Shaping a minibinder for cyclic pyranopterin monophosphate synthase

How can a small helical protein grip a surface that mixes greasy side chains, charged groups and exposed backbone? Nonpolar patches favor close covering, while polar groups stripped of water need new partners. That is the problem at this site on bacterial cyclic pyranopterin monophosphate synthase, where a helix lies beside a strand and loops.

The target sequence: MDKLTHFNAQGEAHMVDVAAKSVTHRTAIAAGEIDVSPDTLERIKSGQIKKGDVLSVARLAAIMATKRTSDLIPLCHPLPLTHVNVEFELTDNGVYCECRCECDGKTGVEMEALTGVQIALLTIFDMCKAMDKGMVIKRVRLLEKAGGKSGHFKAQ

The 67-residue starting binder: VRRIESFGDFLIYALQHNPDPDDPAFIAYARRLLSDDQLELVLLMLRGEPTPEQWARARREVERALR

All structures and binding effects here are computed estimates, which only experiments could confirm. Every swap is in the binder, and each trial builds on, and is compared with, the current lead, the best design up to that point.

What does Gln16Ser/Gly48Glu do in the binder's first helix and a loop? Neither original residue has assignable contacts, because the starting design cannot be placed reliably on the target. The variant outperforms it by a wide margin in silico and becomes the current lead. Ser16 hydrogen bonds with the backbone of target Val84, including a backbone-to-backbone bond, while Glu48 grazes target Met64. A small polar side chain may allow a close approach to the strand, though the swaps share the credit.

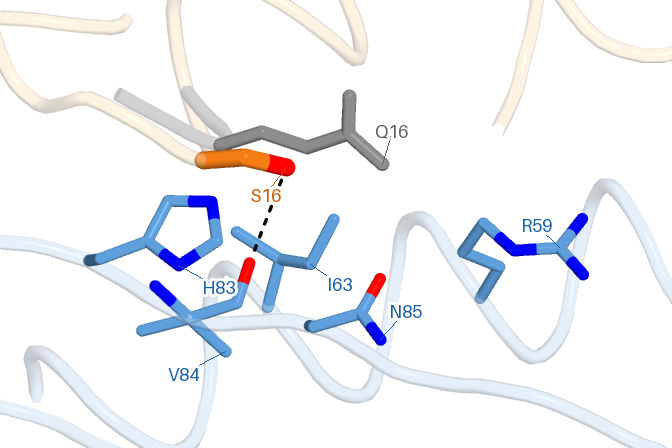
Gln16Ser near target Ile63, His83 and Val84, with the old side chain gray, the new one orange and target residues blue. Dashes in these pictures mark polar contacts in a single prediction; a bond that most other predictions lack is treated as absent in the text.

How does Arg59Trp fare in the binder's fourth helix, where the arginine rests against target Val57? It underperforms in silico. The tryptophan reaches target Val57, Leu60 and Ala61, but the binder moves. Its Ser6 and Leu11 gain contacts, while its Met45, Trp55 and Val62 lose theirs with target Met64, Leu60 and Ser56, respectively. The bulky ring seems to win local contact at its neighbors' expense.

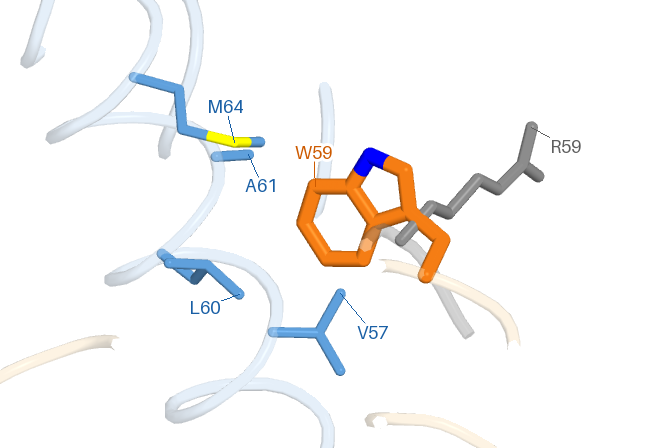
Arg59Trp near target Val57, Leu60 and Ala61, with the old binder laid onto the new pose.

What about Asn18Ala, at a loop residue that hydrogen bonds to target Lys67 and the backbone of target Leu81? This variant underperforms heavily in silico and has no dependable binding position. A methyl group can make neither bond, which suggests that the asparagine's amide is an anchor.

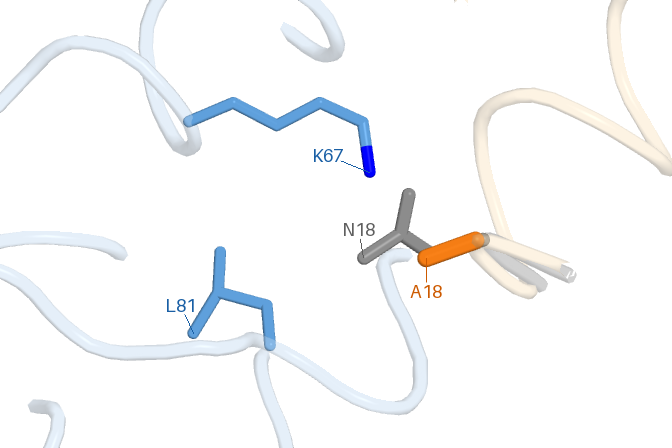
Ile12's loop neighbor is not the subject here: the view shows Asn18Ala with target Lys67 and Leu81.

What follows from Ile12Thr/Leu15Gly in the first helix? Ile12 lies against target Arg59, Leu60 and Ile63, while Leu15 meets target Met64 and Lys67 and hydrogen bonds to that lysine through its backbone. The pair underperforms severely in silico, with no reliable placement. Both swaps remove nonpolar surface, and glycine can loosen a helix, so either could be responsible.

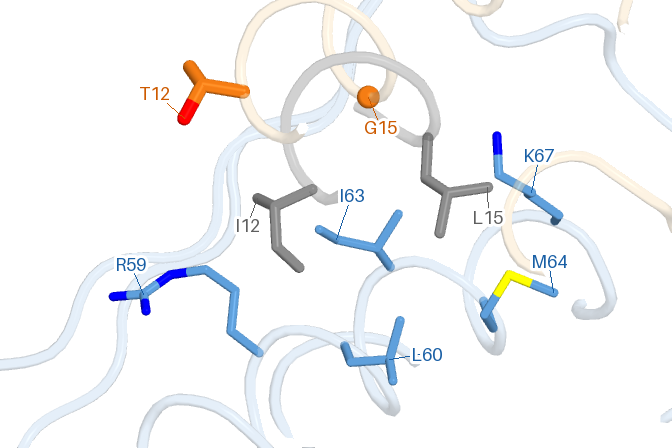
Ile12Thr/Leu15Gly laid onto the earlier pose, near target Leu60, Ile63, Met64 and Lys67.

What does Leu44Ala do to a third-helix position with no consistent target contact? It outperforms the current lead in silico and takes its place. Ala44 makes no consistent contact either, but the binder resettles: its Glu48 now leans on target Lys67, and its Glu49 loses a salt bridge to target Arg68. The benefit is presumably indirect, and the contacts do not clearly explain it.

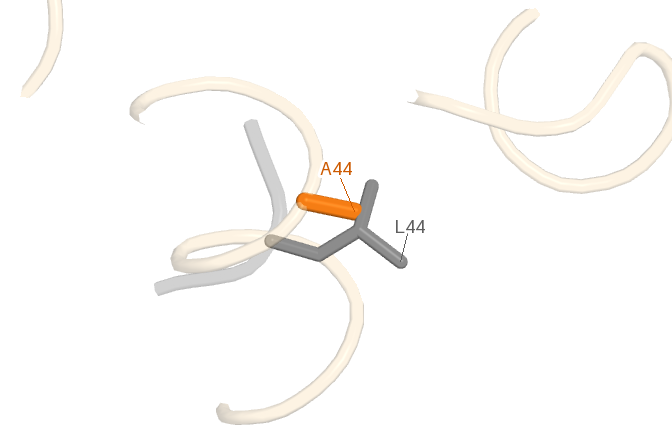
Leu44Ala, with no target residue close enough to be drawn.

How does the design respond to Glu48Ser/Ala58Asn? Glu48 sits against target Lys67, and Ala58, in the fourth helix, just brushes target Leu60. In silico the variant underperforms by a long way, and its docking becomes uncertain. Losing a long acidic side chain near a lysine could hurt, as could putting a polar, helix-weakening asparagine beside a leucine.

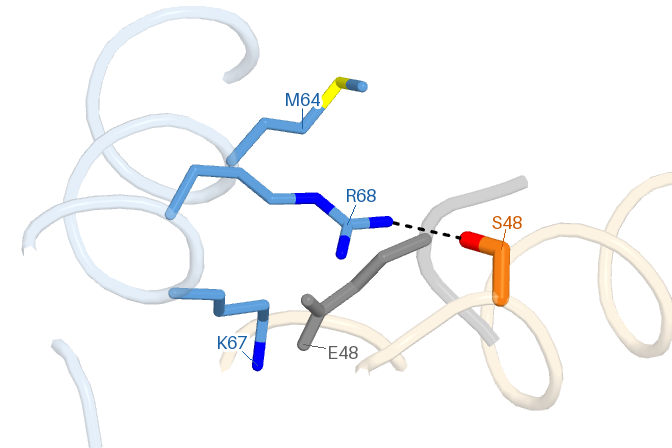
Glu48Ser near target Met64, Lys67 and Arg68.

And Leu11Tyr/Leu15Met? Leu11 has no lasting target contact, whereas Leu15 lies against target Met64 and Lys67. The combination greatly underperforms in silico and finds no convincing position. Methionine may fill the space less snugly than branched leucine, or tyrosine may crowd the first helix.

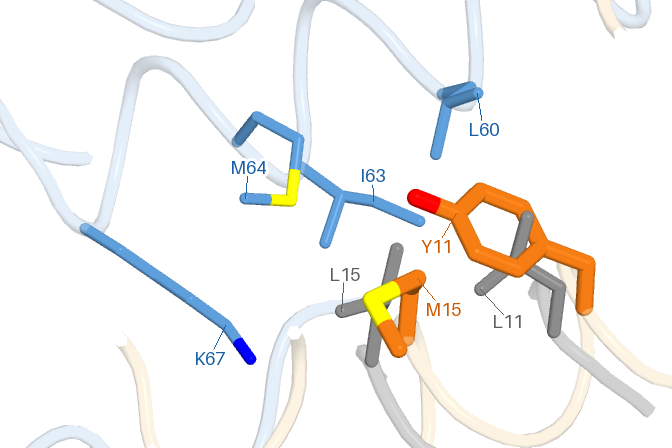
Leu11Tyr/Leu15Met near target Leu60, Ile63, Met64 and Lys67.

What happens with His17Trp, where the first helix touches target His83? The swap underperforms in silico. Tryptophan keeps that contact, but the binder repositions. Its Leu66 gains target Ser56, while its Ile12 loses target Arg59 and its Val62 loses target Val57. The larger ring probably disturbs how both helices sit.

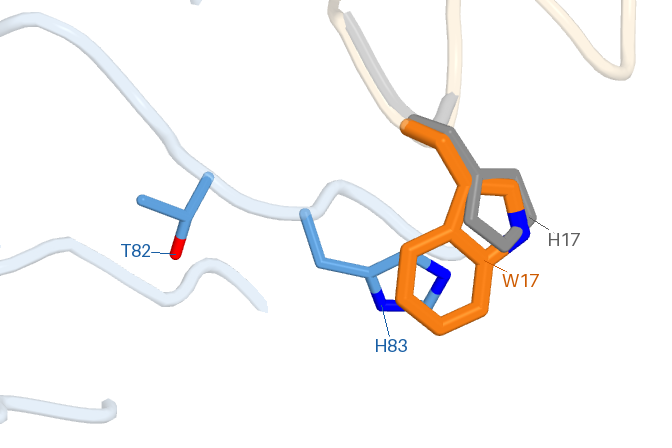
His17Trp beside target Thr82 and His83.

Where does Leu15Phe/Glu63Val lead? Leu15 contacts target Met64 and Lys67. Glu63, in the fourth helix, touches target Gly52 and Val57 and makes backbone-to-backbone hydrogen bonds with target Gly52 and Asp53. The result underperforms sharply in silico, without a trustworthy pose. Phenylalanine may be too bulky, or valine, which branches close to the backbone, may hinder the approach to the target loop.

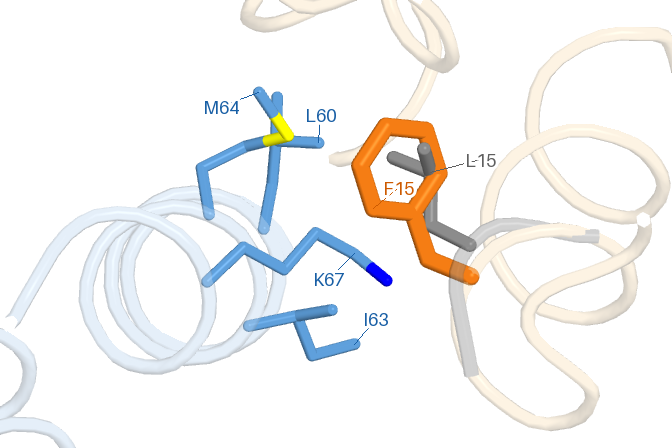
Leu15Phe laid onto the earlier pose, near target Ile63, Met64 and Lys67.

What comes of Ser16Leu, at the residue whose backbone pairs with target Val84? It underperforms drastically in silico, and the binder can no longer be placed with confidence. Leucine has the same backbone groups, so its bulk or missing hydroxyl is the likely cause. The starting design, with a larger glutamine here, was also unplaced.

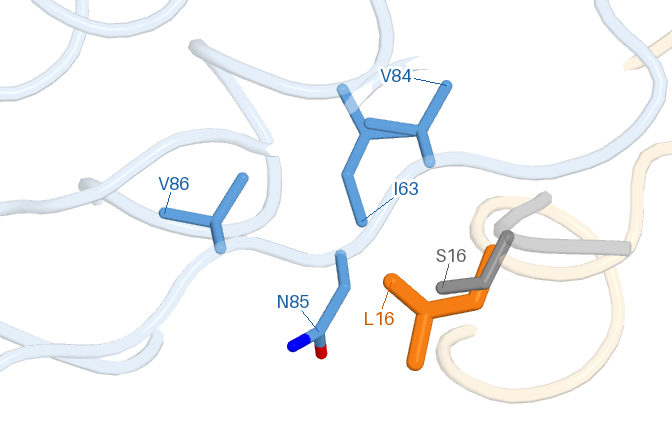
Ser16Leu laid onto the earlier pose, near target Ile63, Val84, Asn85 and Val86.

What is the effect of His17Glu/Met45Val? His17 touches target His83, and Met45, in the third helix, meets target Met64. Together the swaps underperform by a wide margin in silico, leaving no settled binding mode. Glutamate gives up ring contact and valine lacks methionine's reach, but their effects cannot be separated.

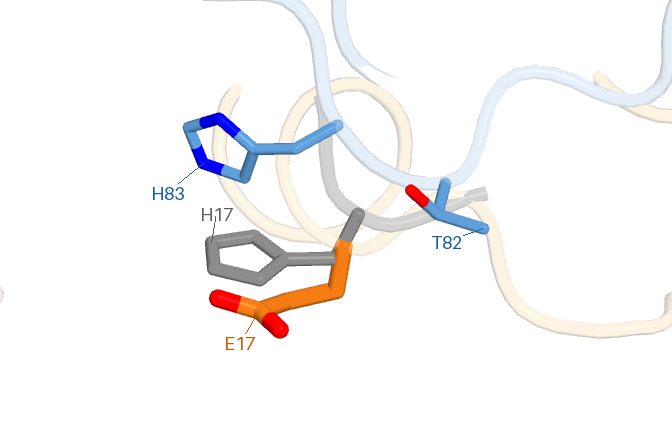
His17Glu laid onto the earlier pose, beside target Thr82 and His83.

How about Leu15Met/Met45Leu, which exchanges two residues that both contact target Met64? Large underperformance follows in silico, with no credible docking. The binder's composition is unchanged, so the position and shape of these nonpolar side chains appear to matter, beyond their greasiness.

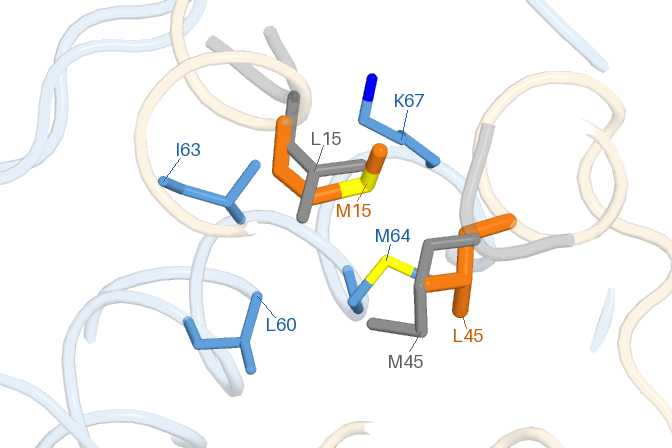
Leu15Met/Met45Leu near target Leu60, Ile63, Met64 and Lys67.

What does Glu63Ser/Leu66Ala do at the end of the fourth helix? Glu63 bonds through its backbone to target Gly52 and Asp53, and Leu66 skims target Ile49. This design outperforms in silico and becomes the current lead. With the binder slightly rearranged, Ser63 nestles against target Gly52 and Asp53 and hydrogen bonds to the latter's backbone, while Ala66 also meets Asp53. Smaller side chains may suit this loop, and removing a negative charge near the aspartate may help, though neither swap is tested alone.

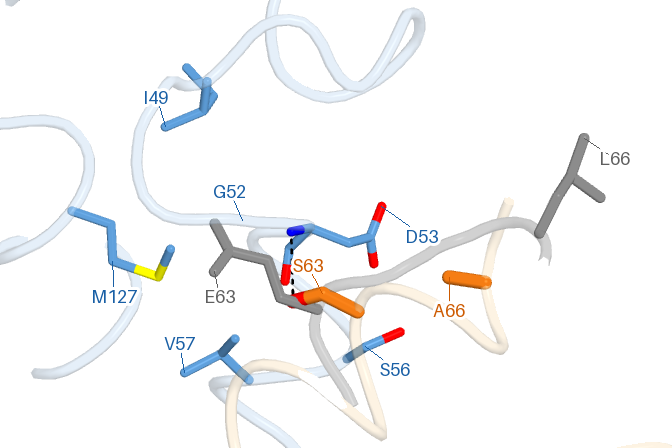
Glu63Ser/Leu66Ala near target Ile49, Gly52, Asp53 and Val57.

What results from His17Phe/Ala58Val, given that His17 touches target His83 and Ala58 only grazes target Leu60? The variant underperforms substantially in silico. Phe17 keeps its partner and Val58 contacts Leu60 more fully, yet the binder moves. Its Ile12 leaves target Arg59, its Val62 leaves target Val57, and its Ser63 loses the bond to target Asp53. One closer contact apparently cannot offset these losses.

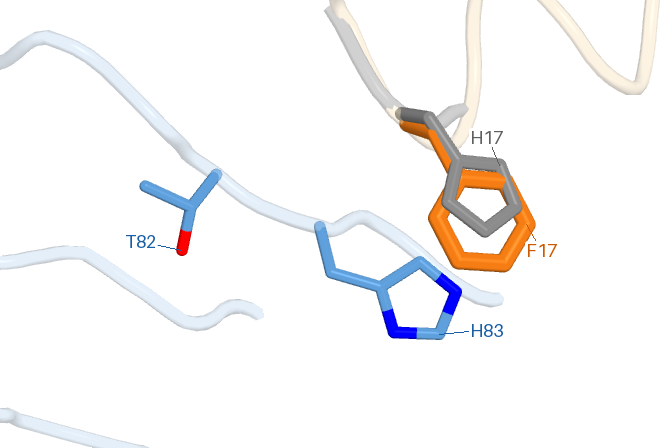
His17Phe beside target Thr82 and His83.

How does His17Leu/Ser63Arg compare? His17 meets target His83, and Ser63 hydrogen bonds to the backbone of target Asp53. In silico the pair underperforms heavily. Leu17 still touches His83, but in the altered pose Arg63 lies against target Gly52 and Val57, with neither that hydrogen bond nor a salt bridge to Asp53. Arginine may be too long here, or histidine's polar ring may be missed.

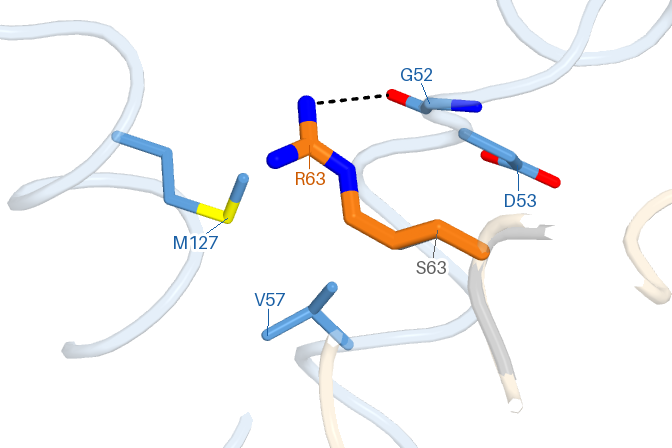
Ser63Arg near target Gly52, Asp53 and Val57, with the old binder laid onto the new pose.

What happens with Leu15Glu/Ala58Lys, at positions next to target Met64 and Lys67, and target Leu60, respectively? The design underperforms severely in silico and cannot be reliably positioned. Both swaps bring charge to largely nonpolar surroundings, where shedding water is costly, and nearby Lys67 evidently does not rescue the pair.

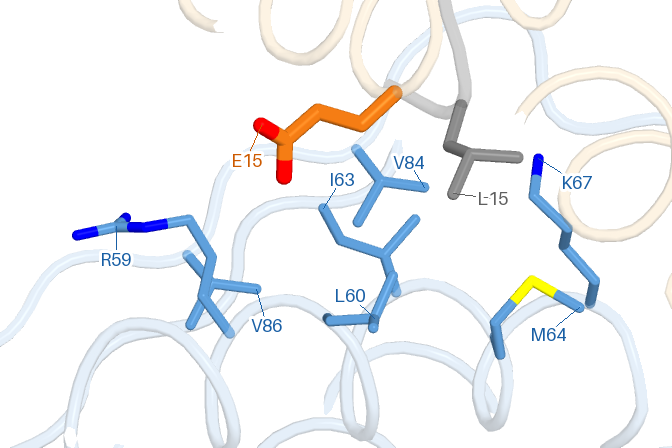
Leu15Glu laid onto the earlier pose, near target Ile63, Met64 and Lys67.

What about Asn18Asp/Arg59Tyr? Asn18 hydrogen bonds to target Lys67 and Leu81, and binder Arg59 rests against target Val57. The combination greatly underperforms in silico. Asp18 forms a salt bridge with Lys67 but loses the bond to Leu81, plausibly because its side chain cannot donate one. Tyr59 covers target Val57, Leu60 and Ala61, while binder Trp55 loses target Leu60, as with Arg59Trp. Binder Ser63 also loses target Gly52 and its bond to Asp53. Either swap could account for the decline.

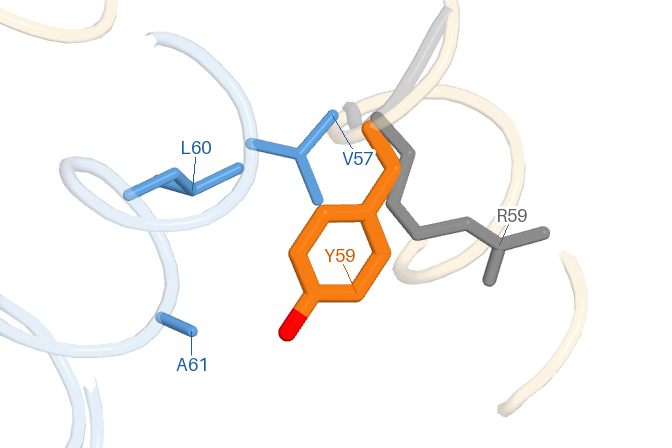
Arg59Tyr near target Val57, Leu60 and Ala61.

What does Leu15His do on its own, replacing the leucine against target Met64 and Lys67? It underperforms by a large margin in silico. Histidine keeps the Met64 contact and the backbone bond to Lys67 and adds another hydrogen bond to that lysine, which binder Asn18 now also leans on. The contacts alone do not explain the drop, but a flat polar ring may fit worse than leucine.

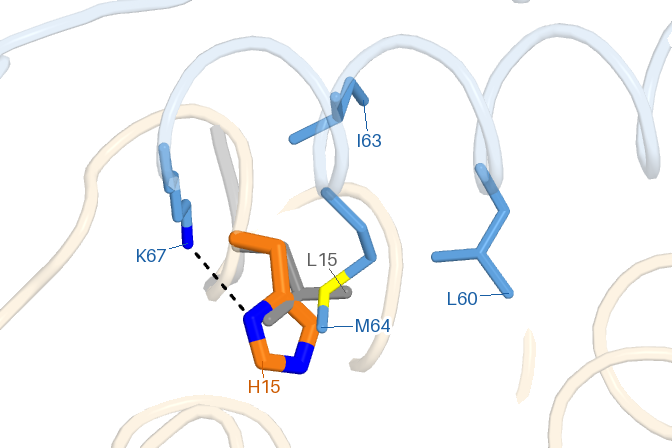
Leu15His near target Leu60, Ile63, Met64 and Lys67.

The best design overall carries Gln16Ser/Leu44Ala/Gly48Glu/Glu63Ser/Leu66Ala. It far outperforms the start in silico and has a confidently predicted interface.

Its sequence: VRRIESFGDFLIYALSHNPDPDDPAFIAYARRLLSDDQLELVLAMLREEPTPEQWARARREVSRAAR

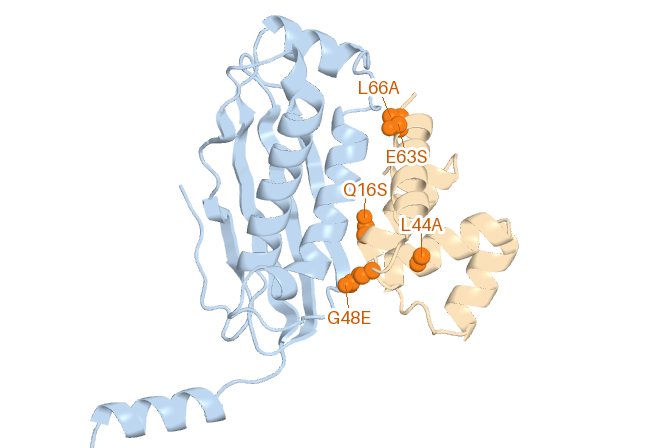
The final complex, with the target pale blue, the binder pale orange and side chains that differ from the start as orange spheres.

So what does this target want from a binder? Along its helix, the predictions favor well-fitted nonpolar side chains: binder Ile12 and Leu15 over target Leu60, Ile63 and Met64, supported by binder Met45, Trp55 and Val62. Every variant replacing Leu15 underperforms, though only histidine is tested alone. At the strand and its neighboring loop, they favor a small Ser16 bonded to target Val84, His17 against target His83, and an Asn18 amide bridging target Lys67 and Leu81. The favored design also sets Glu48 beside target Lys67 and Arg68, keeps Ala44 small, and brings compact Ser63 and Ala66 up to target Asp53.

The predictions argue against bulk at binder positions 16 and 17, aromatic rings at 59, and polar replacements for Leu15. Above all, they favor preserving the fit of the whole interface, since an extra contact or salt bridge often comes with losses elsewhere.